The target was a DUF3310 domain-containing protein from Bifidobacterium.

Target sequence: MNKHWVNDPINSPDHYTRSHPGMECIDLTVDTSFCMGNAIKYLWRYHSKGRPVEDLEKARWYLCRCIERGERIAWTRQQRDMLSRLIGQAETVVDCPEYRVWRGIALGDLDSALYDLDQLIEQEENQ

Starting nanobody, numbered sequentially along the chain: EVQLVESGGGLVQAGGSLRLSCAASGFTVSRNKMTWYRQAPGKEREWVAAISYHGITTYADSVKGRFTISRDNSKNTVYLQMNSLKPEDTAVYYCNVALLVGNFSLEDYWGQGTQVTVSS

Predicted starting complex, target first:
């Protein structure tokens, strides 16, 4: 979705990349559990590396561990703001699996996040 | 305005059944994870059951096999069917949802609760 909408006049040819400007992954993960932190890390980075399916499968593995452990997540205010920005960036793409994964994580609906992550993996496998 | 209203509680003998309802307004039940909690006197609030956005149900070990969470999207309502009730199920039961409201502020909403009393 990133066409030439940003004020970087040079260009970046509207590259497809789903970067997260102004945010660092570590700021979201530093106060999470190990498993949730890794799930977020791989989900954060899957589109910026040559092996998106592999990264998403790693995210899936860690998300499954969160579910098995019954993890309940209490987000700090800073983490809430970051999650809100991630969801807001994706909300204009209704029915996007990536949006639904982030929304599920933010709302503590990890079972649904896992379901949507499988959809995202399938989507990436067909590219 | 977001509201959750529980009903269906009451007094029942051990081994009996009750169905709790949580009528929701101000948001769509089918697009959100809905959760039942309970709190017995002198105890902390305890998670009981949840139904995810995609309809996946999960249960606390203490109620697994006896309780069933479900939803009716046309009535915007969540149910908790409680079978084989035991005195230790006695508690006030609460319905809960977490929503992103306003400028994506993450908020929890709770109903006022409905009392379930199981006599031996």

All structures and binding effects described here were computed, not measured.

For the variant with the nanobody swaps Lys33→Asn and Phe104→Gln, predicted binding deteriorated sharply. In CDR1, Lys33 had hydrogen-bonded to the backbone of target Gly108 and rested against Asp109. In CDR3, Phe104 had lain against target Ser84 and Gly88. The variant could not be placed reliably on the target, so the cause remained unclear, and the starting design stayed the current lead.

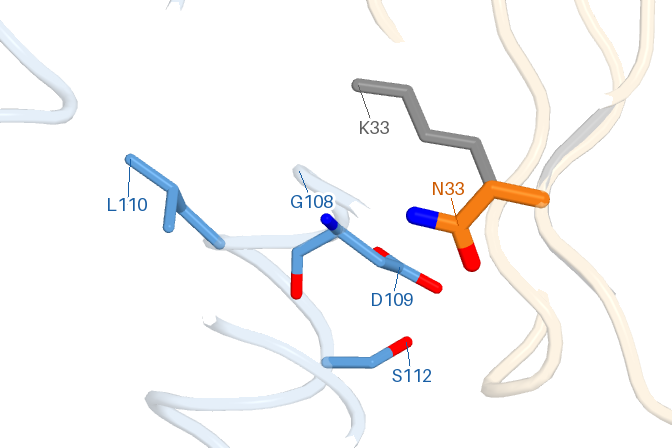
Lys33→Asn overlaid on the earlier pose near target Gly108 and Asp109, with the old side chain gray, the new one orange and target residues blue. Each close-up shows one of several predicted models, with close polar atoms joined by dashes; the discussion ignores those that don't recur across predictions.

His54→Tyr, Ala98→Val and Phe104→Lys, applied together, yielded a tighter predicted binder, which became the current lead. In CDR2, Tyr54 kept histidine's contacts with target Ser112, Tyr115 and Asp116 and added a hydrogen bond to Arg100, plausibly through its longer reach. Val98 packed against target Leu107, which alanine had only grazed. Lys104 gave up the ring's packing but kept a backbone hydrogen bond to target Ser84. Binder Glu107 also gained a salt bridge with target Arg77. No single swap could be credited.

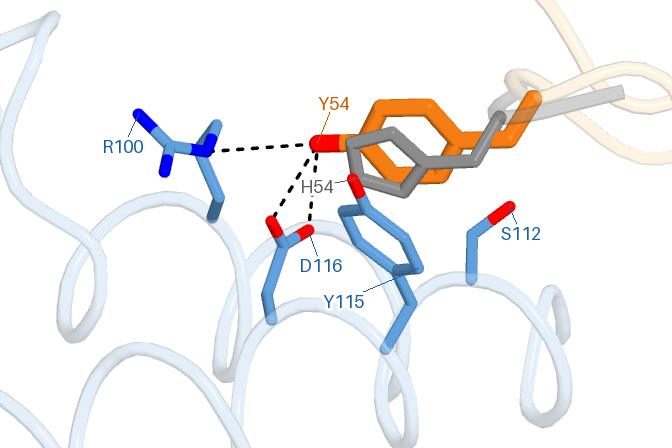
His54→Tyr beside target Arg100, Ser112, Tyr115 and Asp116.

The complex between the target and the Arg31→Trp, Ser52→Tyr, Ile56→Arg variant was predicted to be far weaker than that of the current lead. Arg31 had only brushed target Arg103, but Ser52 had hydrogen-bonded to target Ser112 and Ile56 had packed against Asp111. Three larger side chains may have crowded this edge of the interface, though no dependable pose emerged to show it.

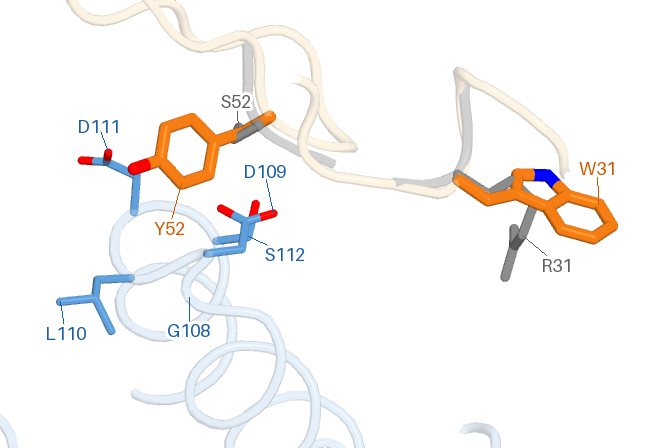
Ser52→Tyr and Arg31→Trp overlaid on the earlier pose, with target Gly108 through Ser112.

Tyr53→Leu with Ser105→Glu was a probable impairment and was dropped. Leu53 kept the backbone hydrogen bonds to target Asp109 and Ser112, which need no particular side chain, and position 105 remained marginal. The losses lay elsewhere in CDR3: binder Leu100 left target Ser84, Leu106 left target Leu83, and the salt bridge to target Arg77 disappeared. The effect may therefore have been indirect.

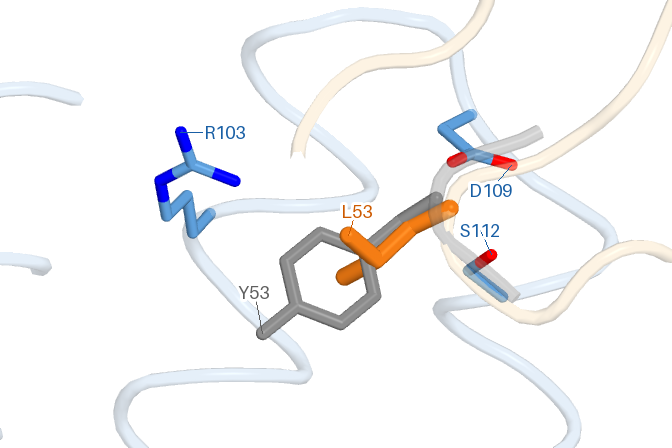
Tyr53→Leu near target Arg103, Asp109 and Ser112.

For Tyr53→Lys with Leu106→Ile, the computed call was better, and both swaps entered the current lead. Lys53 kept the backbone hydrogen bonds and added packing against target Ser112, although its positive charge sat near target Arg103. Ile106 held on to target Arg80 and Leu107 but lost leucine's contacts with Leu83 and Ala106. These mixed changes did not readily explain the gain.

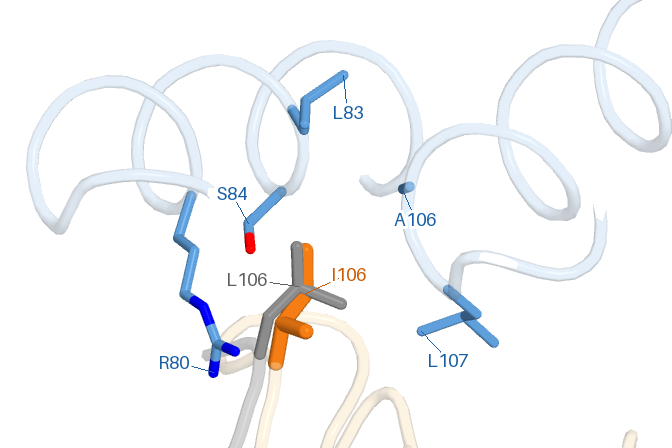
Leu106→Ile among target Arg80, Leu83, Ser84, Ala106 and Leu107.

The combination of Val98→Ala, Leu99→His and Lys104→Thr was a predicted loss for binding and was set aside. Without valine's extra methyl groups, position 98 scarcely reached target Leu107, and His99 stayed as peripheral as leucine had been. Thr104 lost the backbone hydrogen bond to target Ser84. Either loss could have loosened CDR3, and a regained bond from binder Arg31 to target Arg103 apparently did not compensate.

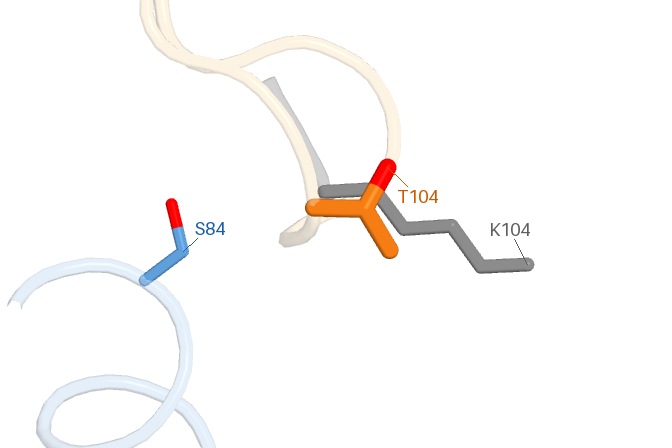
Lys104→Thr beside target Ser84.

For the Ser52→Met, Leu99→Trp, Asn103→Tyr variant, binding probably stayed about the same, and the current lead was retained. Met52 traded serine's hydrogen bond for packing against target Asp109, Leu110 and Asp111. Tyr103 reached target Glu91, while Trp99 made little contact. Binder Lys33 gained contacts, but Lys53 and Tyr54 lost their backbone bonds to target Ser112, and Tyr54 its bond to Asp116. Gains and losses seemed to cancel.

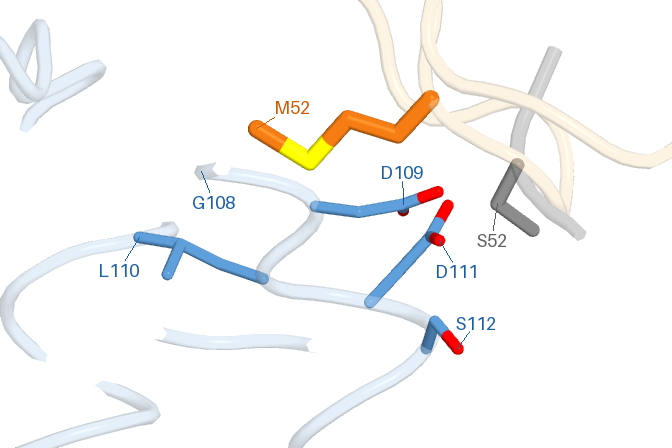
Ser52→Met beside target Gly108 through Ser112.

Lys33→Asn and Ser52→Tyr, applied to the current lead, yielded a much looser binder in the prediction. Asn33 preserved the hydrogen bond to the backbone of target Gly108. Tyr52 lost serine's bond to target Ser112 and lay against Ile67, Leu110 and Asp111, while binder Lys53 and Tyr54 lost the same bonds as in the methionine variant. A rigid ring may have been harder to accommodate than flexible methionine, though the accompanying swaps also differed.

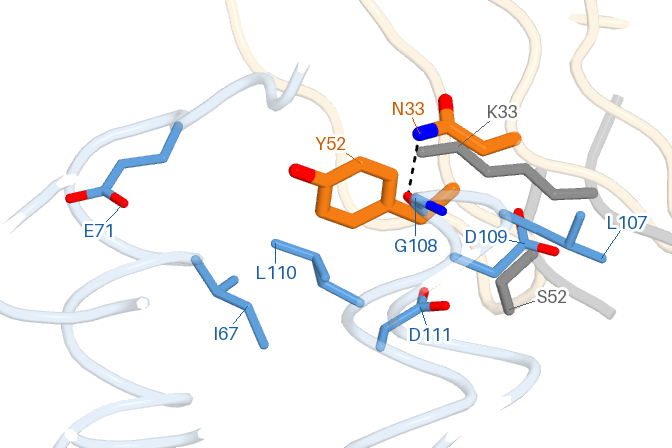
Ser52→Tyr and Lys33→Asn, with target Ile67, Glu71 and Leu107 through Asp111.

The complex with the Ile56→Arg, Ile106→Asp variant was expected to hold far less tightly than that of the current lead. Ile56 had rested against target Asp111, and Ile106 against target Arg80 and Leu107. Although each new charge was opposite to a nearby target charge, no credible pose resulted. Placing a carboxylate against leucine, where it would have to shed water, may have been costly.

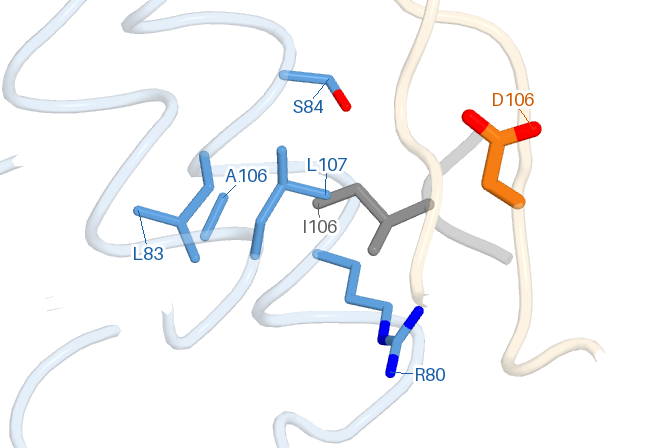
Ile106→Asp among target Arg80, Leu83, Ser84, Ala106 and Leu107.

Ser52→Tyr, Val98→Ile and Ile106→Tyr together were a probable severe impairment, and none was kept. Val98 and Ile106 had both packed against target Leu107, so enlarging both may have overfilled that patch. However, the pose was too uncertain to tell, and Tyr52, which removed the serine that bonded to target Ser112, had already appeared in two much weaker predictions.

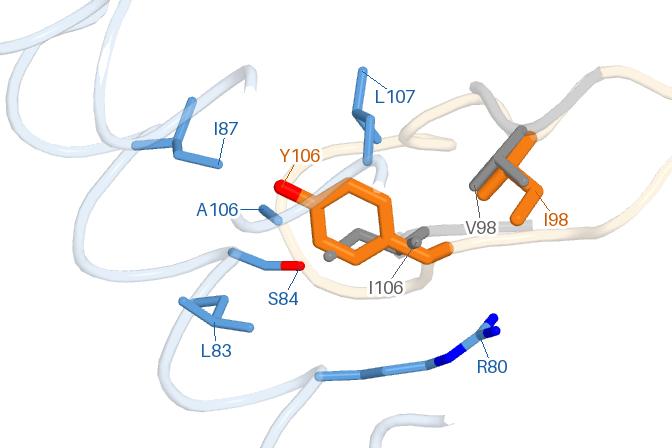
Ile106→Tyr and Val98→Ile overlaid on the earlier pose near target Arg80, Leu83, Ile87 and Leu107.

For Tyr54→Phe with Asn103→Gly, the computed call was worse than the current lead. Phe54 still packed against target Ser112 and Tyr115 but had no hydroxyl to bond with Asp116. Hydrogen bonds from binder positions 52, 53 and 54 to target Ser112 also vanished. Asn103 had made only glancing contact, which pointed toward the missing hydroxyl, although glycine could also have made CDR3 floppier.

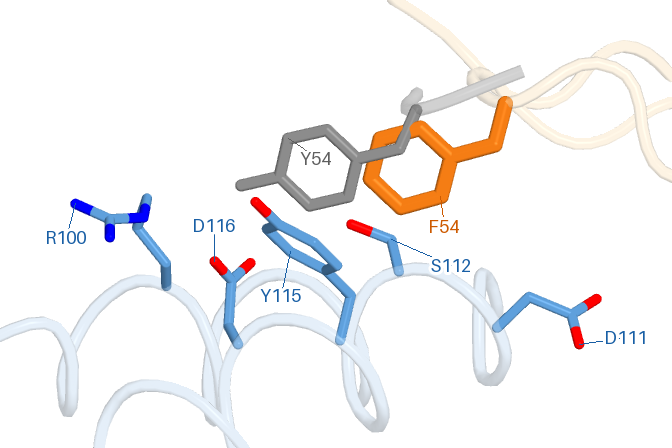
Tyr54→Phe near target Asp111, Ser112, Tyr115 and Asp116.

Leu99→Asn with Asp108→Pro was a large predicted loss for binding and was discarded. Asn99 did more than leucine had, hydrogen-bonding to target Arg103 and Asp109 and packing against Leu107. Pro108, however, gave up aspartate's salt bridge with target Arg80 and made no lasting contact. Losing that charge pair, or constraining the backbone at the base of CDR3, may have outweighed the new bonds.

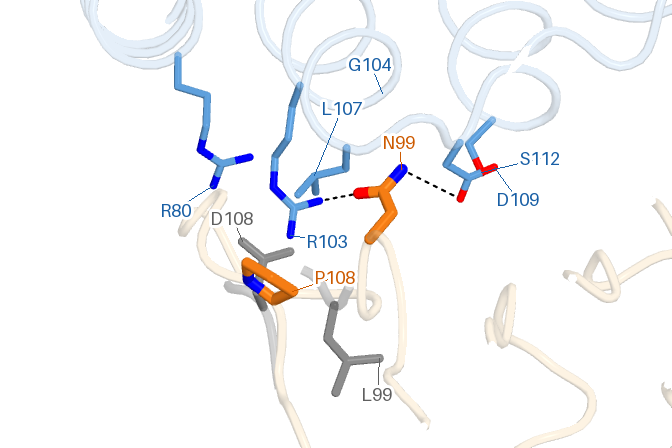
Leu99→Asn and Asp108→Pro, with the old binder overlaid on the new pose near target Arg80, Arg103, Leu107 and Asp109.

For the Tyr54→Lys, Asn103→Ser variant, binding probably fell far below that of the current lead. Lysine might have paired with target Asp116, but it only lay against Tyr115, and binder positions 52 to 54 again lost their hydrogen bonds to target Ser112. Ser103 remained marginal. The result suggested that a flexible positive side chain could not replace tyrosine's ring and hydroxyl.

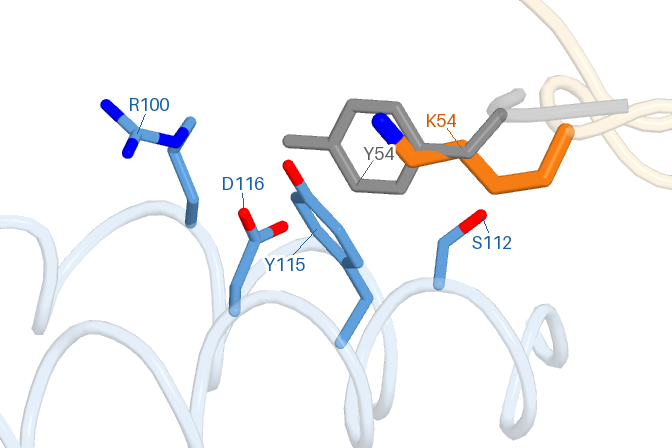
Tyr54→Lys near target Arg100, Ser112, Tyr115 and Asp116.

Lys33→Phe, Tyr54→His and Glu107→Tyr, applied together, yielded a far looser predicted binder and were not kept. Phe33 packed against target Gly108 and Asp109 without lysine's hydrogen bond, and position 107 only skimmed target Arg80 before and after. His54 touched target Ser112 and Tyr115 but missed the Asp116 bond it had made in the starting design. The CDR2 bonds to Ser112 were lost too, as was packing between binder Ile106 and target Leu107, suggesting a broader shift.

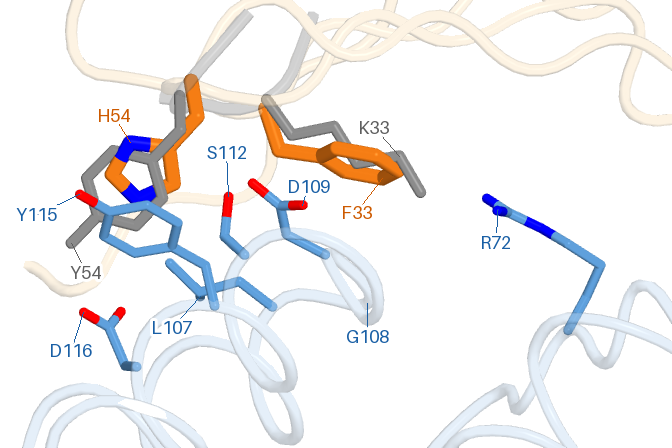
Tyr54→His and Lys33→Phe, with target Gly108, Asp109, Ser112, Tyr115 and Asp116.

The complex with the Lys33→Ile, Val101→Thr variant was predicted to be tighter, and this variant became the current lead. Ile33 kept the packing against target Asp109 but lost the hydrogen bond to Gly108, showing that bond to be dispensable in the model. Position 101 had no persistent target contact as either residue. The contacts did not account for the improvement.

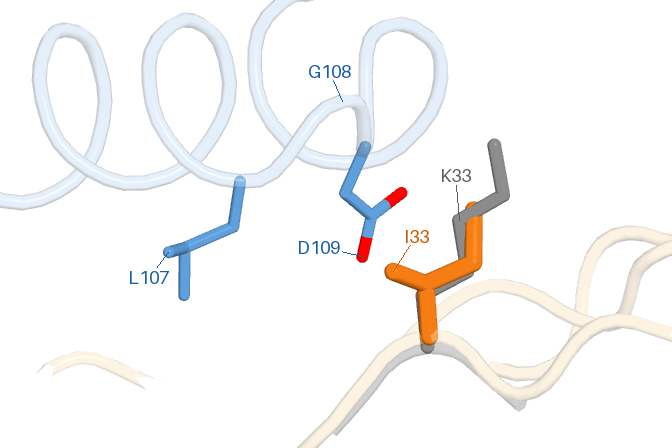
Lys33→Ile beside target Leu107, Gly108 and Asp109.

This design was the best overall, with a confidently modelled interface and far better predicted binding than the start. It carried Lys33→Ile, Tyr53→Lys, His54→Tyr, Ala98→Val, Val101→Thr, Phe104→Lys and Leu106→Ile.

Final sequence: EVQLVESGGGLVQAGGSLRLSCAASGFTVSRNIMTWYRQAPGKEREWVAAISKYGITTYADSVKGRFTISRDNSKNTVYLQMNSLKPEDTAVYYCNVVLLTGNKSIEDYWGQGTQVTVSS

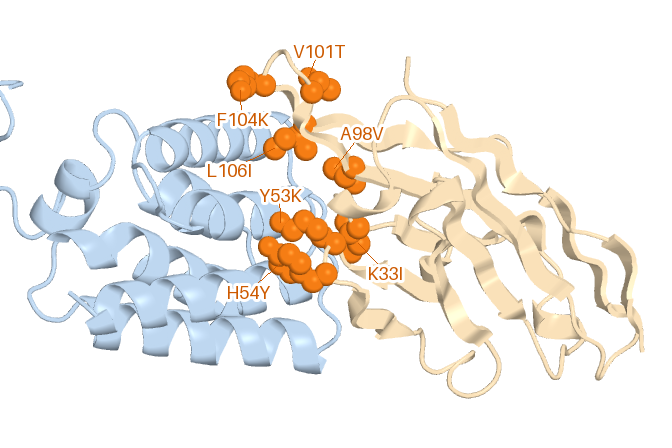
The final complex, with the target pale blue, the binder pale orange and side chains that differ from the start as orange spheres.

Every variant combined swaps, so single-position preferences remain inferences. In CDR2, the predictions favor tyrosine at 54, with its ring against target Tyr115 and its hydroxyl bonded to Asp116. They favor lysine at 53, which formed a salt bridge with target Asp116 in the final model, and a backbone positioned to bond with target Asp109 and Ser112. Serine at 52 and isoleucine at 56, against target Asp111, complete that loop.

In CDR3, they favor modest aliphatic side chains: Val98 and Ile106 against target Leu107, and Leu100 against target Ile87. Binder Asp108 supplies a negative charge for target Arg80, and the backbones of Lys104 and Ile106 bond to target Ser84 and Arg80. Outside these loops, binder Ile33 packs against target Asp109, and framework Trp47 against target Arg72.

The predictions argue against tyrosine at binder position 52, phenylalanine, lysine or histidine at 54, arginine at 56, aspartate or tyrosine at 106, and proline at 108.